Interviewer: The target is a DUF4176 domain-containing protein: MKEVYFPELSDKIVLIYLSNRTSEETVVLENASFQIQGDKTFLVGRIAEGTTPNDWASGVSTAISWDSIEQYLVFDSLQEYMDRIARSYTGENFN

The starting design is a 93-residue minibinder: SEEAKFKIYKKFFQLLLEKKRKKEPLEGLSLDQQVSIFIVGMKYFAEEALEQKKKNPKLFEELKEIFKEYIEVLKEQGDENAEKIEKVYKEIQ

Structure prediction before any mutation:
């Protein structure tokens, strides 16, 4: 049994839904990992390209409090994330 | 198939172009997010540009024309992202 049951996310794309944000604000991270800072757990990573308005935050390092995460989704790559978006809006239904 | 994937992206890029012309966002995305998504999609196409040109020259040219039109729309609207997209577009041969 591993000492901490956090999934390996460093090579994944993580879409995060935050519990305390208005509207559909999300955060998309690459190179993500769980880190303990003080007595709190954070999901730390870099903002993924193409996921912020005008790409203003692409590549910026950030830390999101575990307690602020309502849900997160894991994609194998930015390409998979983009593929799913493209299929969703074109009506192809991943077929 | 790889061809089917790029045909889906062609439909998606055309949809994004149409929405940008009308200044209408897709449900769940802002207009600015759509521009960022367009740029990322173009980068994936650019990574395989030489191979795509050989395999399906008609699709290759159709996609480039959509990219060119998108850049023109951004310039017409004074969108600051026009320079970012032009940079990516030049990498497509």
């Amino acid at each position: 049994m591993k000492e901490v049951y956090f999934p390996e996310l460093s090579d994944k794309i993580v879409l995060i839904y935050l519990s305390n944000r208005t509207s559909e604000e999300t955060v998309v991270l690459e190179n993500a990992s769980f880190q303990i800072q003080g007595d709190k757990t954070f999901l730390v990573g870099r903002i993924a390209e193409g996921t912020t308005p005008n790409d203003w935050a692409s590549g910026v390092s950030t830390a999101i409090s575990w307690d602020s995460i309502e849900q997160y989704l894991v994609f194998d790559s930015l390409q998979e994330y983009m593929d799913r978006i493209a299929r969703s809006y074109t009506g192809e239904n991943f077929n | 198939s790889e061809e089917a994937k790029f045909k889906i992206y062609k439909k998606f890029f055309q949809l994004l172009l149409e929405k940008k012309r009308k200044k209408e966002p897709l449900e769940g995305l802002s207009l600015d997010q759509q521009v960022s998504i367009f740029i990322v999609g173009m980068k994936y196409f650019a990574e395989e540009a030489l191979e795509q040109k050989k395999k399906n020259p008609k699709l290759f040219e159709e996609l480039k024309e959509i990219f060119k039109e998108y850049i023109e729309v951004l310039k017409e609207q004074g969108d600051e992202n026009a320079e970012k997209i032009e940079k990516v577009y030049k990498e497509i041969q």

Where do they meet?

Designer: Every structure and outcome here is computed, not measured. The binder's first two helices and their connecting loop cover a target helix bearing Met82, Ile85, Ala86 and Tyr89. The second helix also meets the target loop from Glu49 to Asp55, and binder lysines pair with target Glu49, Asp83 and Glu92.

Interviewer: What does p.Phe12Tyr do to the binder?

Designer: Phe12, in its first helix, rests against target Ile85, Ala86, Tyr89 and Thr90. The mutation brings a predicted loss, so the starting design remains the current lead. No reliable binding arrangement emerges; the added hydroxyl may be poorly suited to this largely nonpolar patch.

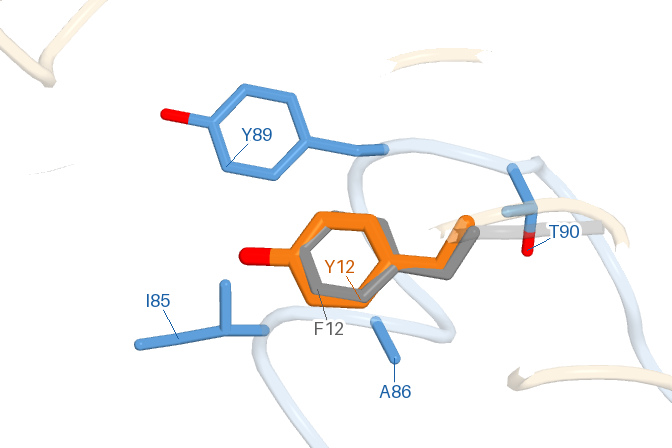
Binder p.Phe12Tyr beside target Ile85, Ala86, Tyr89 and Thr90, with the old side chain gray, the new one orange and target residues blue. Here and below, any dashes link polar atoms that lie close in one sampled model; the text follows the consensus of the predictions, so the two can differ.

Interviewer: How about p.Lys5Glu/p.Ile37Asp/p.Lys43Ile?

Designer: Binder Lys5 and Lys43 form salt bridges with target Asp83 and Glu49 respectively, while Ile37, in the second helix, touches target Met82. This is a predicted loss, and the binder's placement is uncertain. Removing positive charges near acids and setting a carboxylate against methionine could both hurt, but their effects cannot be separated.

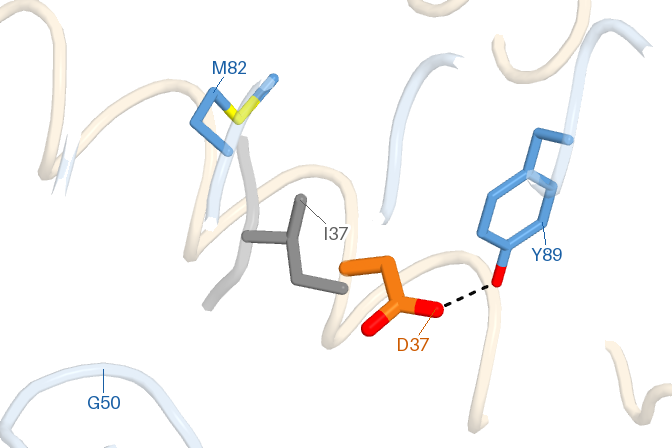
Binder p.Ile37Asp with target Gly50, Met82 and Tyr89.

Interviewer: And p.Lys5Arg, at the first-helix lysine that pairs with target Asp83?

Designer: The prediction is essentially unchanged, so the current lead keeps lysine. Arginine preserves the salt bridge and reaches target Phe94, an extra contact with no evident benefit.

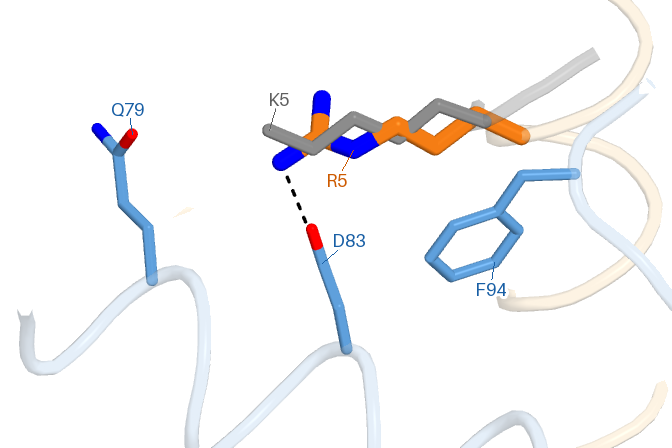
Binder p.Lys5Arg with target Gln79, Asp83 and Phe94.

Interviewer: What happens with p.Tyr9Ala/p.Phe12Tyr/p.Val40Trp/p.Lys43Glu?

Designer: Binder Tyr9 hydrogen-bonds to target Asp83 and touches target Ala86, while binder Val40 meets target Glu49, Leu78 and Met82. Binder Phe12 and Lys43 supply the packing and salt bridge already described. The predicted loss is large, with no dependable complex. Lost hydrogen bonds, crowding by tryptophan and repulsion from target Glu49 may compound the unfavorable tyrosine at position 12.

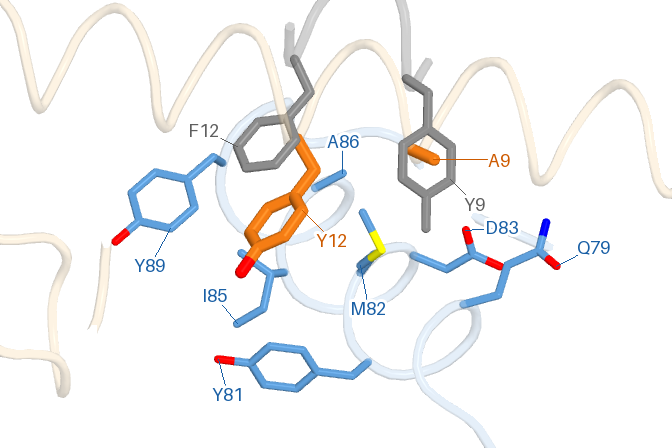
Binder p.Tyr9Ala/p.Phe12Tyr with target residues including Met82, Asp83, Ala86 and Tyr89.

Interviewer: What about p.Phe12Tyr/p.Lys43Arg/p.Glu80Ala?

Designer: Alongside the same ring and salt bridge, this alters binder Glu80, a loop residue that grazes target Asn54. A large loss is predicted, and the binder cannot be placed reliably. The drop exceeds that of p.Phe12Tyr alone, suggesting that one or both of the other mutations add a cost.

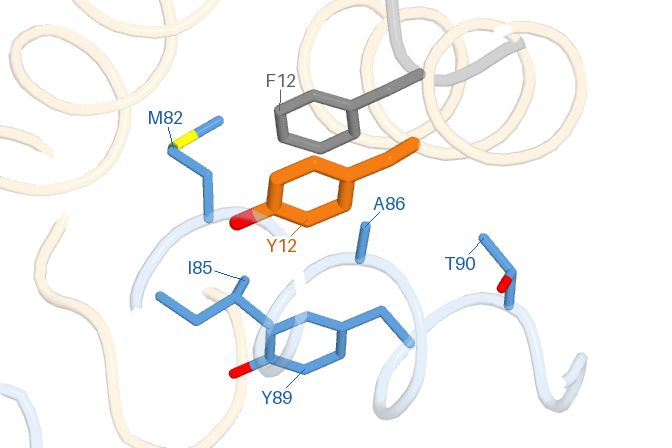
Binder p.Phe12Tyr with target Met82, Ile85, Ala86, Tyr89 and Thr90.

Interviewer: How does p.Gln33Leu fare?

Designer: Gln33, in the binder's second helix, only brushes target Thr51 and Pro53. Replacing it gives a predicted gain, and this mutant becomes the current lead. Leucine settles against target Thr51 and Thr52, while binder Ser36 adds a hydrogen bond to the backbone of target Asn54. A nonpolar side chain probably fits the threonines' carbon surfaces better and steadies the loop.

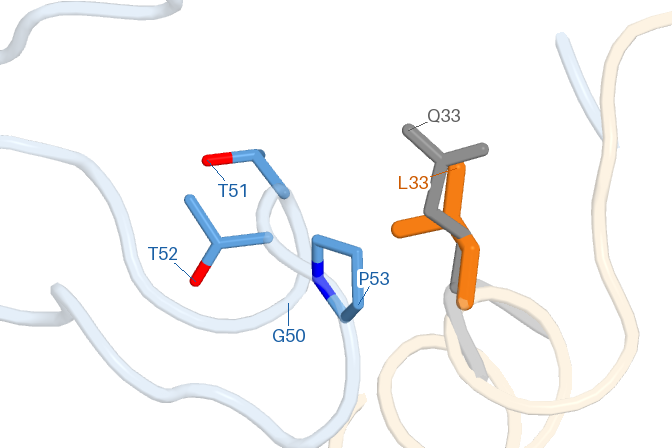
Binder p.Gln33Leu with target Gly50, Thr51, Thr52 and Pro53.

Interviewer: On that background, what does p.Ala4Pro/p.Leu15Phe/p.Val40Pro do?

Designer: Binder Ala4 skims target Phe94, binder Leu15 touches target Tyr89, and binder Val40 meets target Glu49 and Met82. The result is a large predicted loss, without a trustworthy arrangement. Both prolines fall within helices, where they likely disrupt backbone hydrogen bonding; the phenylalanine's share is unknown.

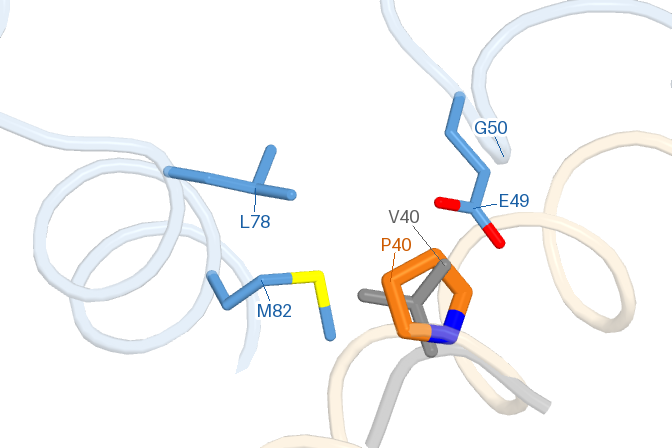
Binder p.Val40Pro with target Glu49, Gly50, Leu78 and Met82.

Interviewer: And p.Ile8Trp?

Designer: Ile8, in the binder's first helix, nestles among target Ala86, Glu92, Asn93 and Phe94. This mutant shows a predicted loss. Tryptophan trades those contacts for target Arg87, and binder Lys5 loses touch with target Phe94. The ring may be too bulky for the target's tail to lie alongside it.

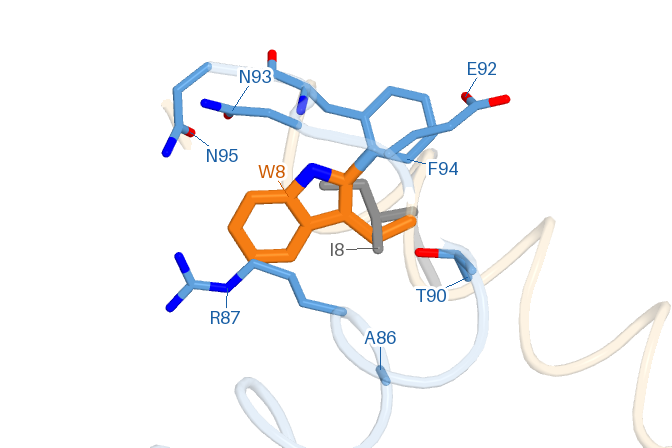
Binder p.Ile8Trp with target residues including Ala86, Arg87, Glu92 and Phe94.

Interviewer: What comes of p.Lys5Arg/p.Gly41Leu/p.Leu63Phe?

Designer: In the current lead, Lys5 pairs with target Asp83 and touches target Gln79 and Phe94. Gly41, in the second helix, scarcely reaches target Met82, and Leu63, in the third, has no consistent target contact. Together the mutations yield a predicted gain, and all are carried forward.

Binder Leu41 now presses against target Met82. Binder Arg5 touches target Asp83 without the salt bridge, binder Tyr9 loses some contacts, and binder Phe63 stays off the interface. Since arginine alone was neutral earlier, filling the space beside the methionine is a plausible explanation, though helix stabilization or an internal effect of Phe63 could contribute.

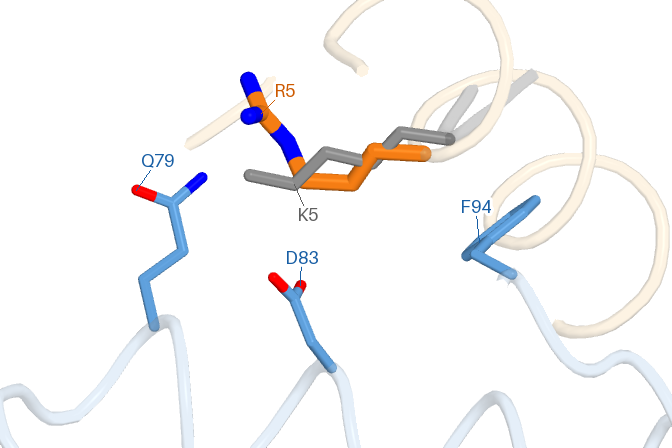
Binder p.Lys5Arg with target Gln79, Asp83 and Phe94.

Interviewer: What about p.Ala4Met?

Designer: Ala4, early in the binder's first helix, now touches target Phe94. The predicted outcome is about level, so alanine stays. Methionine merely grazes target Glu92, apparently finding little to grip.

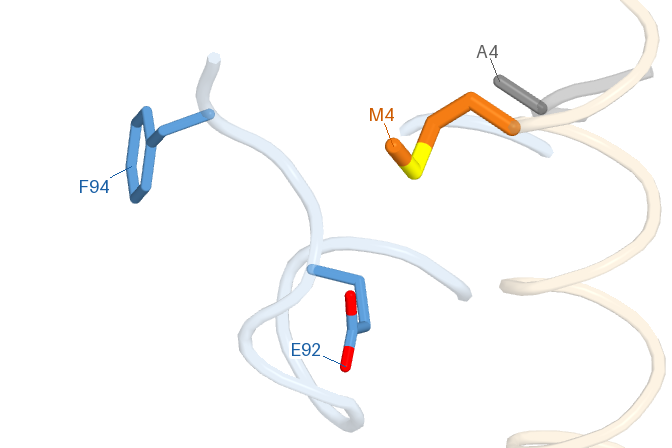
Binder p.Ala4Met with target Glu92 and Phe94.

Interviewer: How does p.Tyr9Arg/p.Phe12Leu/p.Ser36Thr compare?

Designer: Binder Tyr9 hydrogen-bonds to target Asp83, and binder Phe12 covers its nonpolar patch. Binder Ser36 touches target Gly50 and bonds to the target backbone at Thr52, Asn54 and Asp55. The prediction is a loss. Arginine engages target Gln79 and Asp83, but leucine retains only target Ala86, and threonine shifts its hydrogen bonding to target Gly50. Reduced coverage at position 12 may outweigh the new polar contacts.

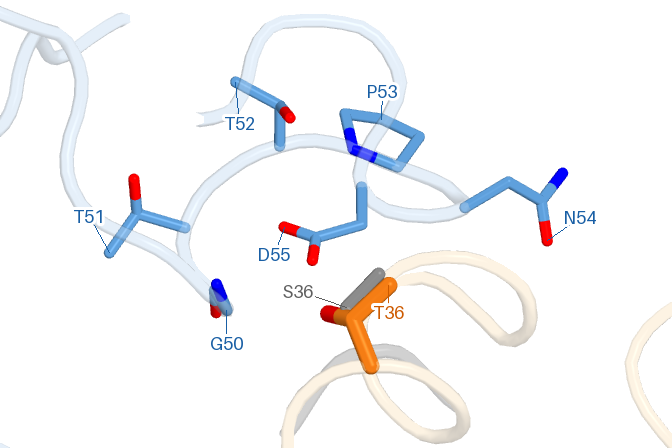
Binder p.Ser36Thr with the target loop from Gly50 to Asp55.

Interviewer: And p.Phe12Tyr/p.Leu33Asn/p.Leu41Phe?

Designer: Besides binder Phe12 on its patch, this replaces binder Leu33 against target Thr51 and Thr52, and binder Leu41 against target Met82. It produces a large predicted loss. Asparagine hardly reaches the target loop, which may be part of the cause. Binder Phe41 spreads across target Met82, Ile85 and Ala86, while binder Ile37 loses that methionine. Tyrosine keeps the old ring's partners, so contacts alone do not explain its poor showing across mutants.

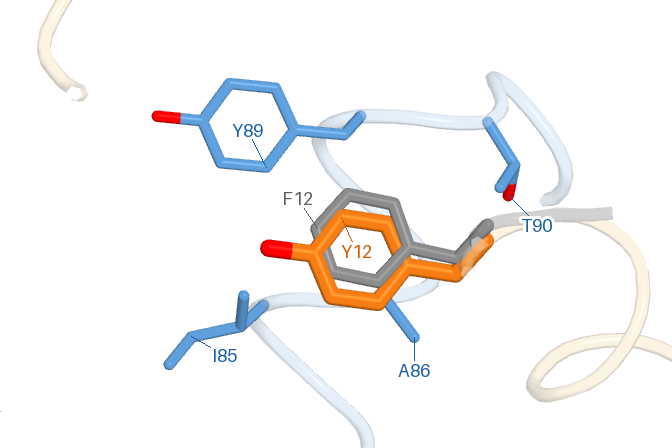
Binder p.Phe12Tyr with target Ile85, Ala86, Tyr89 and Thr90.

Interviewer: What does p.Ala4Pro/p.Arg5Gln/p.Leu29Phe/p.Ser36Lys do?

Designer: The original binder residues meet, in order, target Phe94, Asp83, Tyr89 and the loop around Gly50. Here the predicted loss is large, and no convincing complex forms. Lysine may be too long for serine's close approach to the loop, and proline may disturb the first helix, but neither is tested alone.

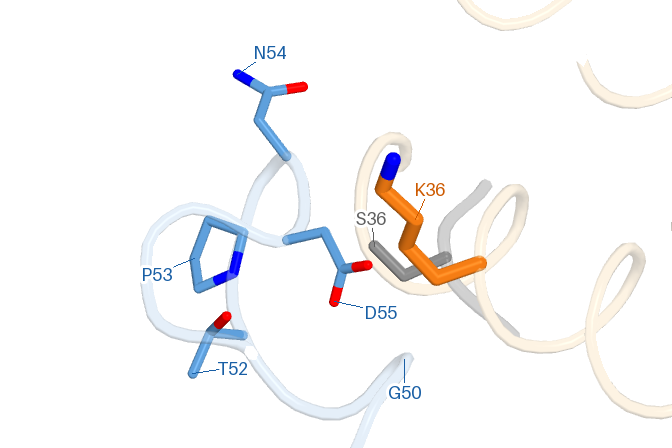
Binder p.Ser36Lys with target Gly50, Thr52, Pro53, Asn54 and Asp55.

Interviewer: How about p.Ile8Arg/p.Leu15Glu/p.Asp32Gln?

Designer: Binder Ile8 currently touches target Ala86, Arg87 and Glu92, and binder Leu15 touches target Tyr89. Asp32, in the binder's second helix, lies against target Pro53 and hydrogen-bonds to target Asn54. This combination comes out as a predicted loss.

Arginine pairs with target Asp83 but sits near the positive target Arg87, glutamate leaves target Tyr89, and binder Lys11 loses its salt bridge. Glutamine keeps the packing and backbone bond but not the side-chain bond. Repulsion and lost nonpolar contact are plausible causes.

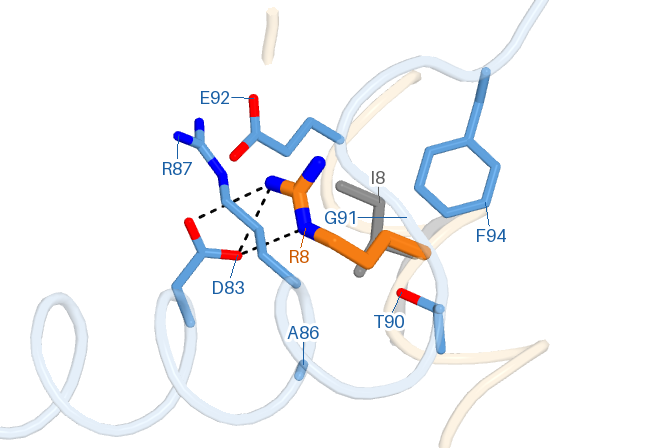
Binder p.Ile8Arg with target residues including Asp83, Ala86, Arg87 and Thr90.

Interviewer: What happens with p.Asp32Glu/p.Ser36Val/p.Glu48Arg/p.Ala82Leu?

Designer: Binder Asp32 and Ser36 hydrogen-bond to the target loop. Binder Glu48, in the second helix, and Ala82, in the fourth, make no lasting target contact. A gain is predicted, making this mutant the current lead.

Valine fits against target Gly50, Asn54 and Asp55 without serine's hydrogen bonds, and glutamate keeps the backbone bond to target Asn54. Arginine hydrogen-bonds to target Gln79, while leucine remains off the interface. Binder Glu80 now bonds to target Asn54, and binder Arg5 forms a salt bridge with target Asp83. The wider polar network may help, but no single mutation can take the credit.

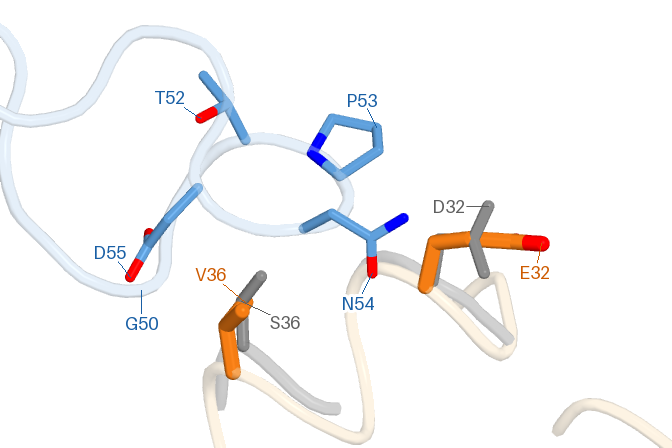
Binder p.Asp32Glu/p.Ser36Val with target Gly50, Thr52, Pro53, Asn54 and Asp55.

Interviewer: And p.Leu26Gln/p.Glu27Met/p.Glu32Met/p.Lys43Leu?

Designer: In the binder's loop, Leu26 leans on target Tyr89 and the Glu27 backbone hydrogen-bonds to it. Binder Glu32 meets target Pro53 and Asn54, and binder Lys43 pairs with target Glu49. The mutant suffers a large predicted loss, leaving its placement unresolved. Less nonpolar cover for the tyrosine and removal of the salt bridge could both contribute.

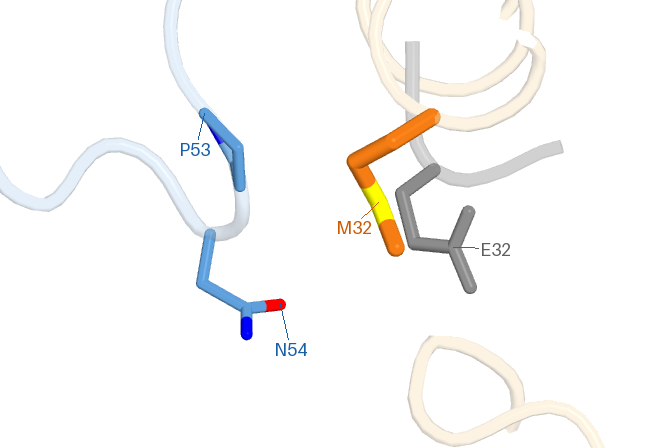
Binder p.Glu32Met with target Pro53 and Asn54.

Interviewer: Which design is best overall?

Designer: The one carrying p.Lys5Arg/p.Asp32Glu/p.Gln33Leu/p.Ser36Val/p.Gly41Leu/p.Glu48Arg/p.Leu63Phe/p.Ala82Leu. It shows a large predicted gain over the start, with a confidently modelled interface. Its sequence is: SEEARFKIYKKFFQLLLEKKRKKEPLEGLSLELQVVIFIVLMKYFAERALEQKKKNPKLFEEFKEIFKEYIEVLKEQGDENLEKIEKVYKEIQ

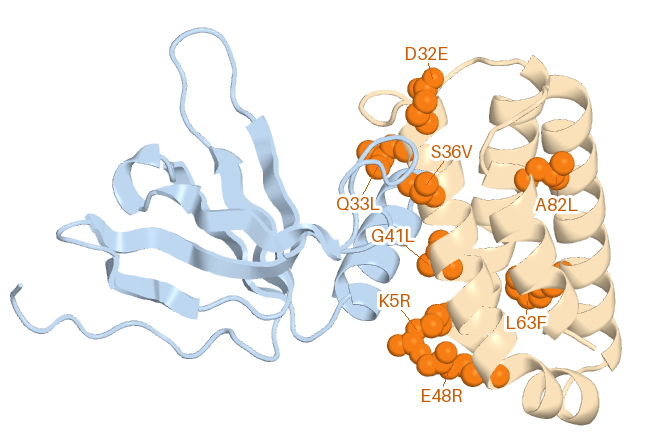
The final complex, with the target pale blue, the binder pale orange and side chains that differ from the start as orange spheres.

Interviewer: What does this target want from a binder?

Designer: The predictions favor nonpolar cover along the target helix: binder Phe12 and Ile8 around target Ala86, binder Leu15, Leu26 and Leu29 around target Tyr89, and binder Ile37, Val40, Leu41 and Tyr44 around target Met82. Against the target loop, they favor leucine at binder position 33 and accommodate a compact serine or valine at 36.

Around that core, the favored design sets binder Arg5, Lys11 and Lys43 opposite target Asp83, Glu92 and Glu49. Binder Tyr9 and Arg48 hydrogen-bond to target Gln79, and binder Glu80 and Asn81 to target Asn54.

Single mutations argue against tyrosine at binder position 12 and tryptophan at 8. Less directly, the combined mutants argue against helical prolines, a long side chain at 36, removing the positive charge at 43, and polar replacements in the nonpolar core.